Client: The target is quinol monooxygenase YgiN from Rhodobacterales: MYVVTVVFEPHVGQLEAFLPLMLENARRSLEDEPGCHRFDVCLSADRRSVFLYEIYEDETAFAAHVETAHFKSFDDAIVDLVRQKTVKTYALLEADVRPS

The starting minibinder is: SEEEEFRRARQYLKRVAYRRALRFAKENGISKPKGLLIIRKIFKAKTKTAKTAKELLGIAEEFA

Predicted starting complex, target first:
């Protein structure tokens, strides 16, 4: 599986405008995308960053995600609300806890 | 519980619909991302009113 992590840093005073938009995009992704398996939205203790932990079937599923209307709507709506966005991608590895 | 059954059925349906989307793309000579976007619309329409695991499993049979 394909992991995408995102860290958003909203502008000072913009967290409350950002969070509903982020949560709606997460909900839409989970409800409407067969290829989206996990979409966690996490808030830092100091409330200055929002961390996303996303799992897709594969890179193709993520490519389809960024072409959805709900993603494009979210991406456009947040452009002025965040000062920084950092994206990293990983292959999901399994811990070997079931020896054969 | 009914909530866990619904959630598991939904996860199963997603995987079946995903595989159908890849077959659809191959059969129609279109890119995999495009096939997924097309099947996503059908998936959304069919699941919009589903309230039970049984309904979701019935939808999964339609995608298989």

Consultant: The structures, and whether an edit strengthens, weakens or preserves binding, are all computed rather than measured.

Client: With K14F, Y18H and K44R, would the binder hold the target more firmly?

Consultant: No, less firmly, as predicted. At the start, binder K14 on helix 1 hydrogen-bonds to the backbone of target L30 and C36. Binder Y18 lies against target P34, G35, E57 and A61 and hydrogen-bonds to D58, while binder K44 on helix 2 forms a salt bridge with target D32. The variant has no reliable pose, and no single edit can be blamed.

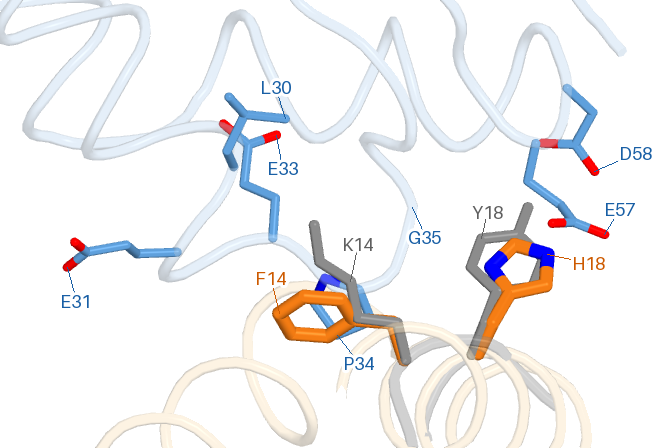
Y18H and K14F laid onto the earlier pose near target L30, P34 and D58, with old side chains gray, new ones orange and target residues blue. The close-ups each come from a single predicted structure, whose polar contacts are dashed; the discussion ignores those that don't recur across predictions.

Client: Where does R10K stand relative to the running best?

Consultant: About level in predicted binding, so the start stays. The helix 1 arginine rests against target E31 and hydrogen-bonds to its backbone, whereas lysine only grazes it. That bond seems to contribute little.

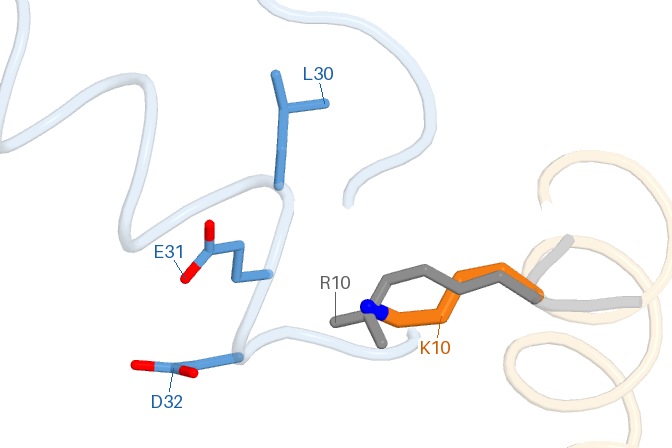
R10K beside target L30, E31 and D32.

Client: Are R10K, Y18F and K44E together expected to enhance or reduce affinity?

Consultant: They are expected to reduce it, and the binder's placement becomes uncertain. Y18F removes the hydroxyl that bonds to target D58, and K44E puts a negative charge where lysine pairs with target D32. Since R10K alone is neutral, these two are the likelier causes.

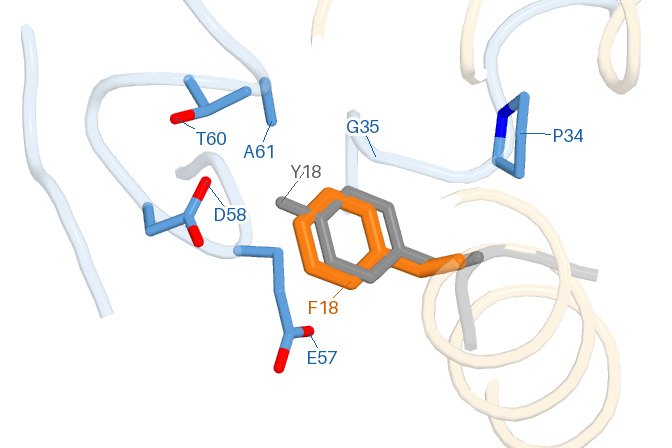
Y18F near target P34, E57 and D58.

Client: Any binding benefit from R15N?

Consultant: None, it's a predicted liability, with no dependable pose. Binder R15 on helix 1 only brushes target H37, so its contacts don't explain the loss.

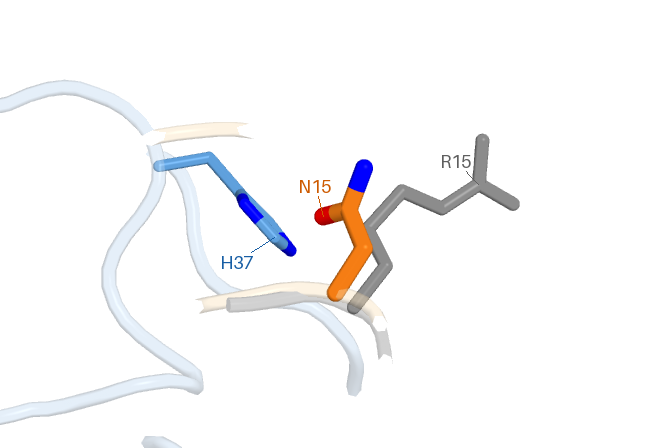
R15N beside target H37.

Client: Would K14W, P33M and L37F give a firmer hold?

Consultant: No, the modelled hold is weaker and the pose unresolved. Tryptophan replaces the lysine that bonds to the target backbone. On helix 2, larger side chains replace binder P33, against target T60, and binder L37, against target A64, E67 and T68. Lost bonds or crowding could be responsible.

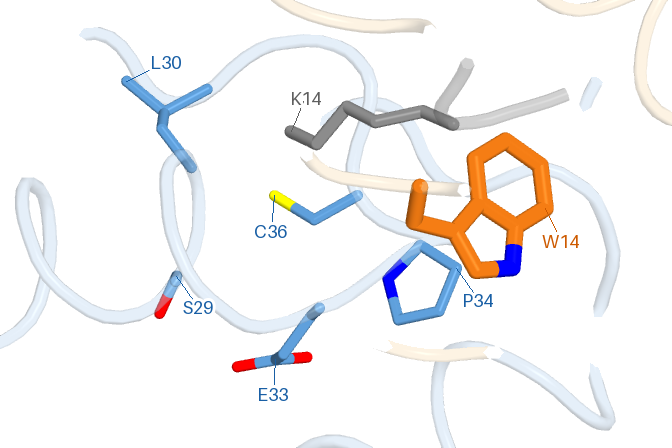
K14W near target L30, P34 and C36.

Client: How does Y18R compare with the running best?

Consultant: It falls behind in predicted binding and finds no clear placement. Arginine could in principle pair with target E57 or D58, but that apparently cannot replace the tyrosine ring lying over target P34 and G35.

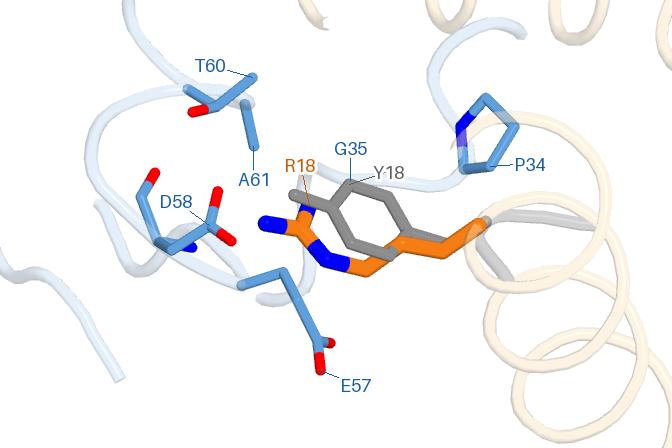
Y18R laid onto the earlier pose near target P34, G35, E57 and D58.

Client: Is R10F expected to raise or lower affinity?

Consultant: It is expected to raise it, and this becomes the running best. Phenylalanine gives up the backbone bond to target E31 and only skims target L30 and E31. Elsewhere, binder Y18 gains packing against target D58, while binder L37 loses target A64. The ring's light contacts don't readily explain the gain.

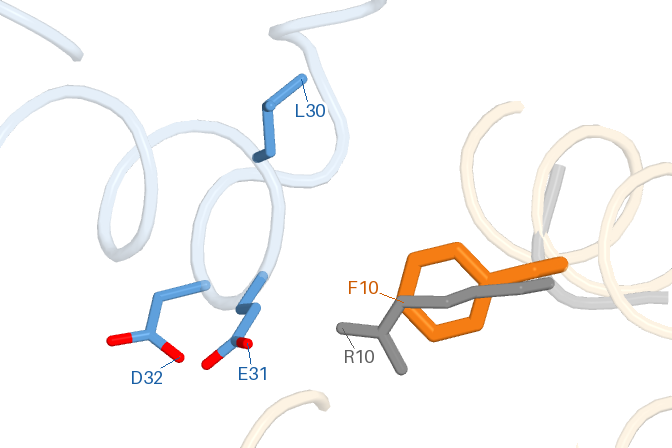
R10F beside target L30, E31 and D32.

Client: Does binding gain anything from Y18S?

Consultant: No, it's a large predicted liability, leaving no trustworthy pose. Serine keeps a hydroxyl, but is probably too short to bond to target D58 or cover target G35, E57 and A61 as tyrosine does.

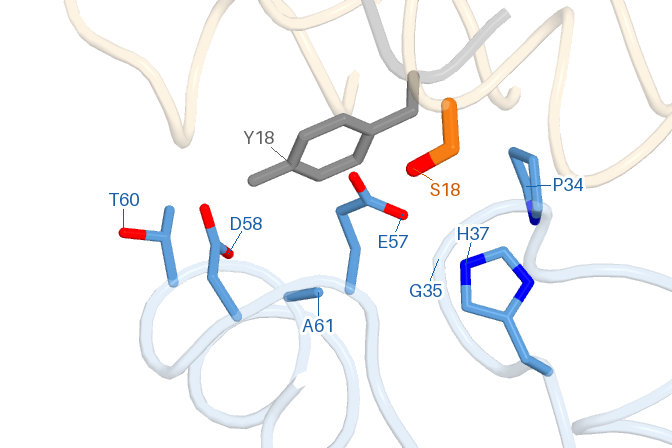
Y18S near target G35, E57, D58 and A61.

Client: With Q11N, L37R and F43E, would the binder grip more tightly?

Consultant: No, far less tightly by prediction, and its position is unsettled. In the running best, binder Q11 grazes target H37, binder L37 meets target E67 and T68, and binder F43 on helix 2 covers target D32 and P34. Two hydrophobic contacts become charged, and glutamate may repel target D32, but the effects can't be separated.

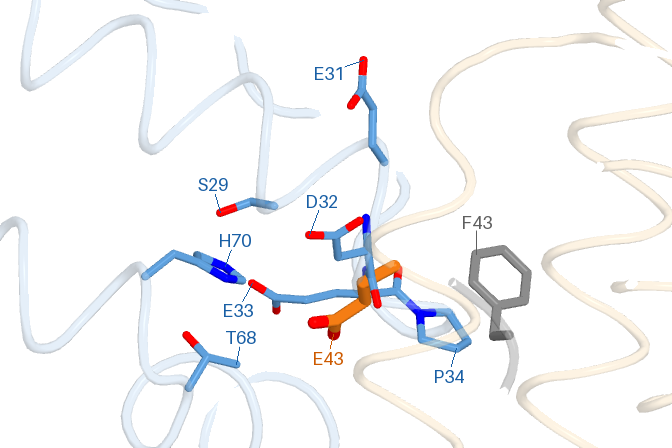
F43E laid onto the earlier pose near target D32, E33 and P34.

Client: Where does the variant with K14H, K32L and P33A stand?

Consultant: Far behind the running best in predicted binding, with no reliable pose. Before the edits, binder K32 and P33 both rest on target T60. Histidine probably can't reproduce lysine's bonds to target L30 and C36, though any of the three edits may contribute.

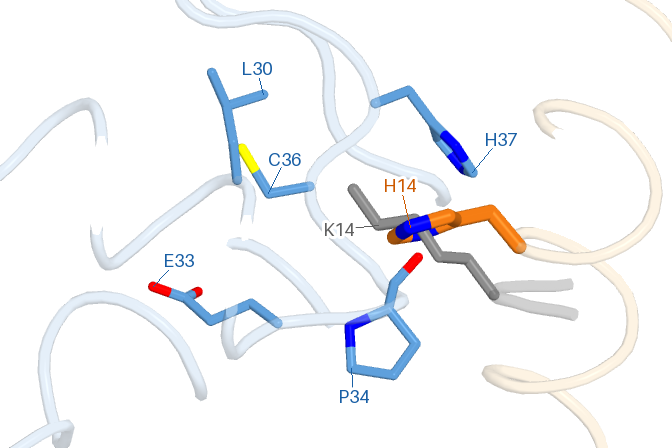
K14H near target L30, P34 and C36.

Client: Should R15L enhance or reduce affinity?

Consultant: It is expected to reduce it, and the pose is uncertain. The arginine makes only glancing contact with target M1 and H37. Its positive charge may help at a distance on this acidic surface, but that is an inference.

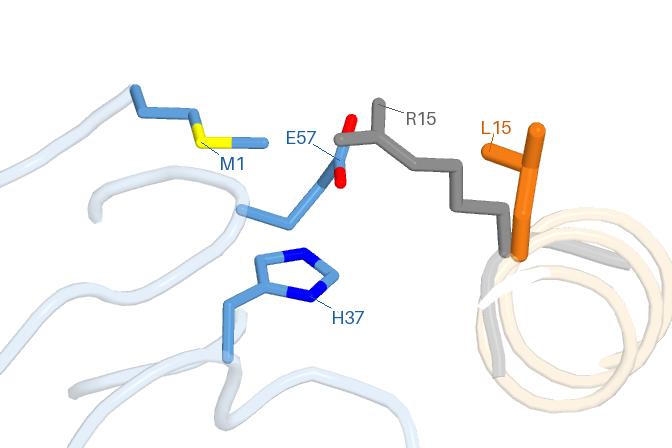
R15L near target M1, H37 and E57.

Client: Any benefit from K14R?

Consultant: None, the predicted loss is large and no convincing pose remains. Arginine keeps the charge, so charge alone isn't enough. Lysine's compact ammonium group probably fits the backbone carbonyls of target L30 and C36 in a way the broad, flat guanidinium cannot.

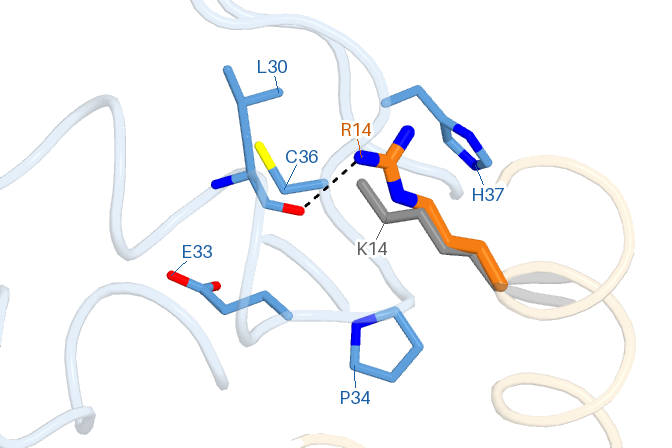
K14R near target L30, P34 and C36.

Client: Would L36F make the binder hold on more firmly?

Consultant: No, less firmly in the prediction. This helix 2 leucine sits against target T60 and A64. A rigid ring may be too bulky there, though without a dependable pose that stays tentative.

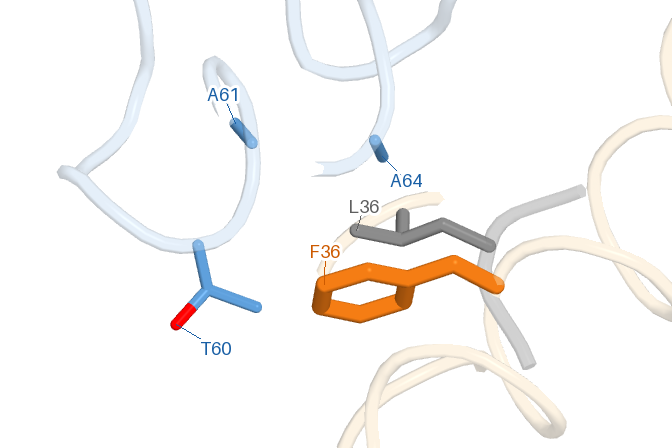
L36F beside target T60, A61 and A64.

Client: Where does R15G rank against the running best?

Consultant: Behind it in computed binding, with no settled placement. Losing faint contacts with target M1 and H37 explains little. Like asparagine and leucine here, glycine removes the positive charge, and it may also loosen helix 1.

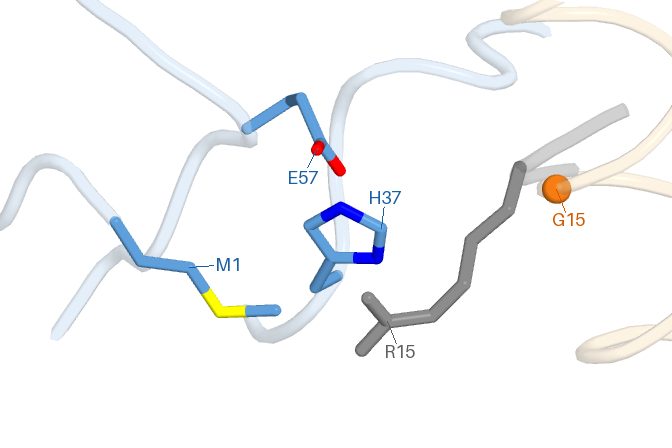
R15G near target M1, H37 and E57.

Client: Is P33V expected to strengthen or weaken binding?

Consultant: It is expected to strengthen it greatly, and it joins R10F in the running best. Proline rests on target T60, whereas valine sits against target A63 and A64. Binder L37 regains target A64, and binder R40 loses contact with target D32 and T68. Valine's branched hydrophobic side chain plausibly suits the small alanine methyls on this target helix.

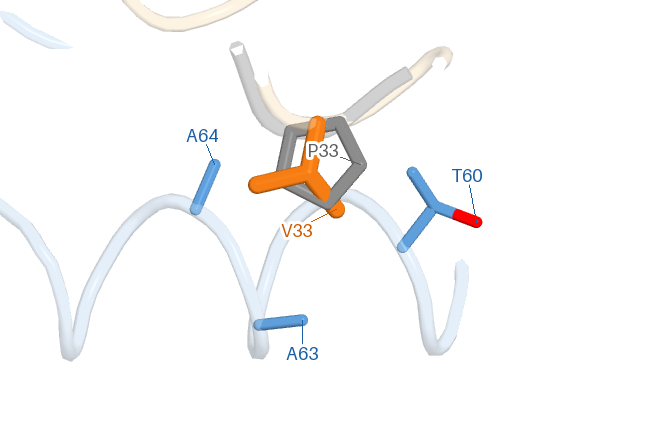
P33V beside target T60, A63 and A64.

Client: Does R40S bring any binding benefit?

Consultant: Yes, a predicted benefit, and it is carried forward. The helix 2 arginine presses against target E33 and P34, while serine only lightly touches target D32, E33 and P34. Those contacts don't explain the gain, though a smaller side chain may let this acidic loop settle more easily.

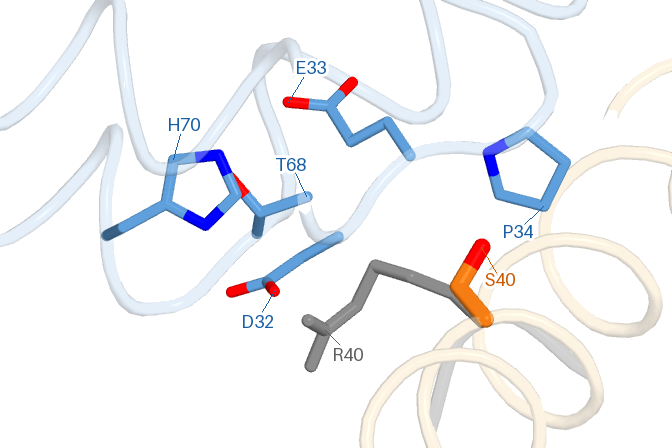
R40S near target D32, E33 and P34.

Client: With L36V, K54E and G58A, would the hold be firmer?

Consultant: Yes, it is predicted to be firmer, and all three are kept. Valine retains target A64 but lets go of target T60. Binder Y18 picks up packing against target D58 and a hydrogen bond to the backbone of target A61. Binder positions 54 and 58 on helix 3 have no steady target contact before or after, though alanine may stabilize that helix. No single edit can take the credit.

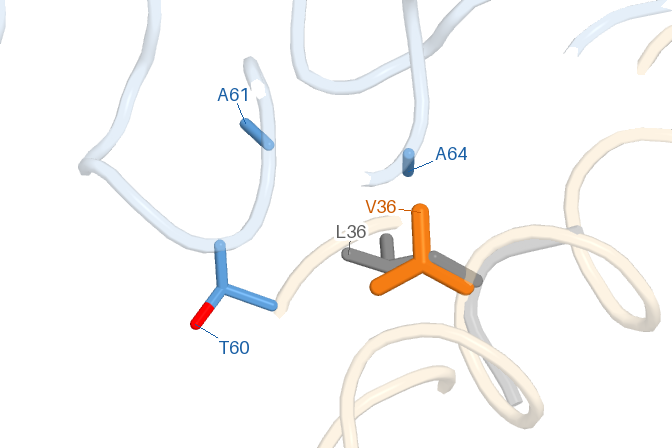
L36V beside target T60, A61 and A64.

Client: Which design is best overall?

Consultant: The one carrying R10F, P33V, L36V, R40S, K54E and G58A. It is predicted to bind far better than the start, with a confidently modelled interface. Its sequence is: SEEEEFRRAFQYLKRVAYRRALRFAKENGISKVKGVLIISKIFKAKTKTAKTAEELLAIAEEFA

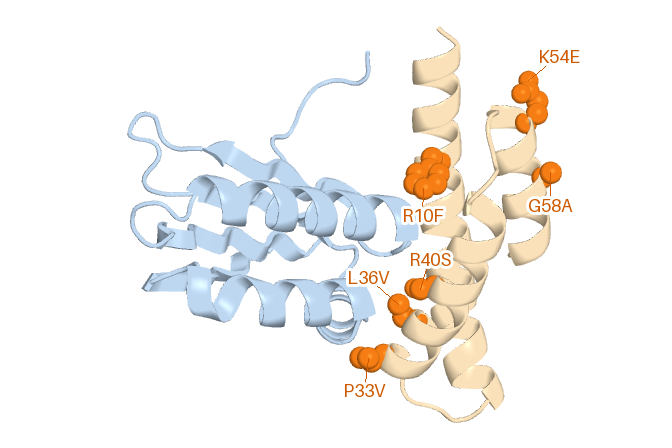
The final complex, with the target pale blue, the binder pale orange and side chains that differ from the start as orange spheres.

Client: What does this target want from a binder?

Consultant: The predictions favor two anchors on binder helix 1: lysine at 14, bonding to the backbone of target L30 and C36, and tyrosine at 18, covering target P34 and G35 and bonding to target D58 and A61. They also favor phenylalanine at binder position 10 and arginine at 15, despite modest contacts.

On helix 2, they favor valine at 33 and aliphatic side chains at 36 and 37 around target A64, with serine over arginine at 40. Binder F43 and K44 hold target D32 through packing and a salt bridge, although neither is edited alone.

They disfavor replacing binder K14, even with arginine, replacing binder Y18 or R15, and putting phenylalanine at 36. On this acidic site, positive charge appears to help only where its position and shape fit.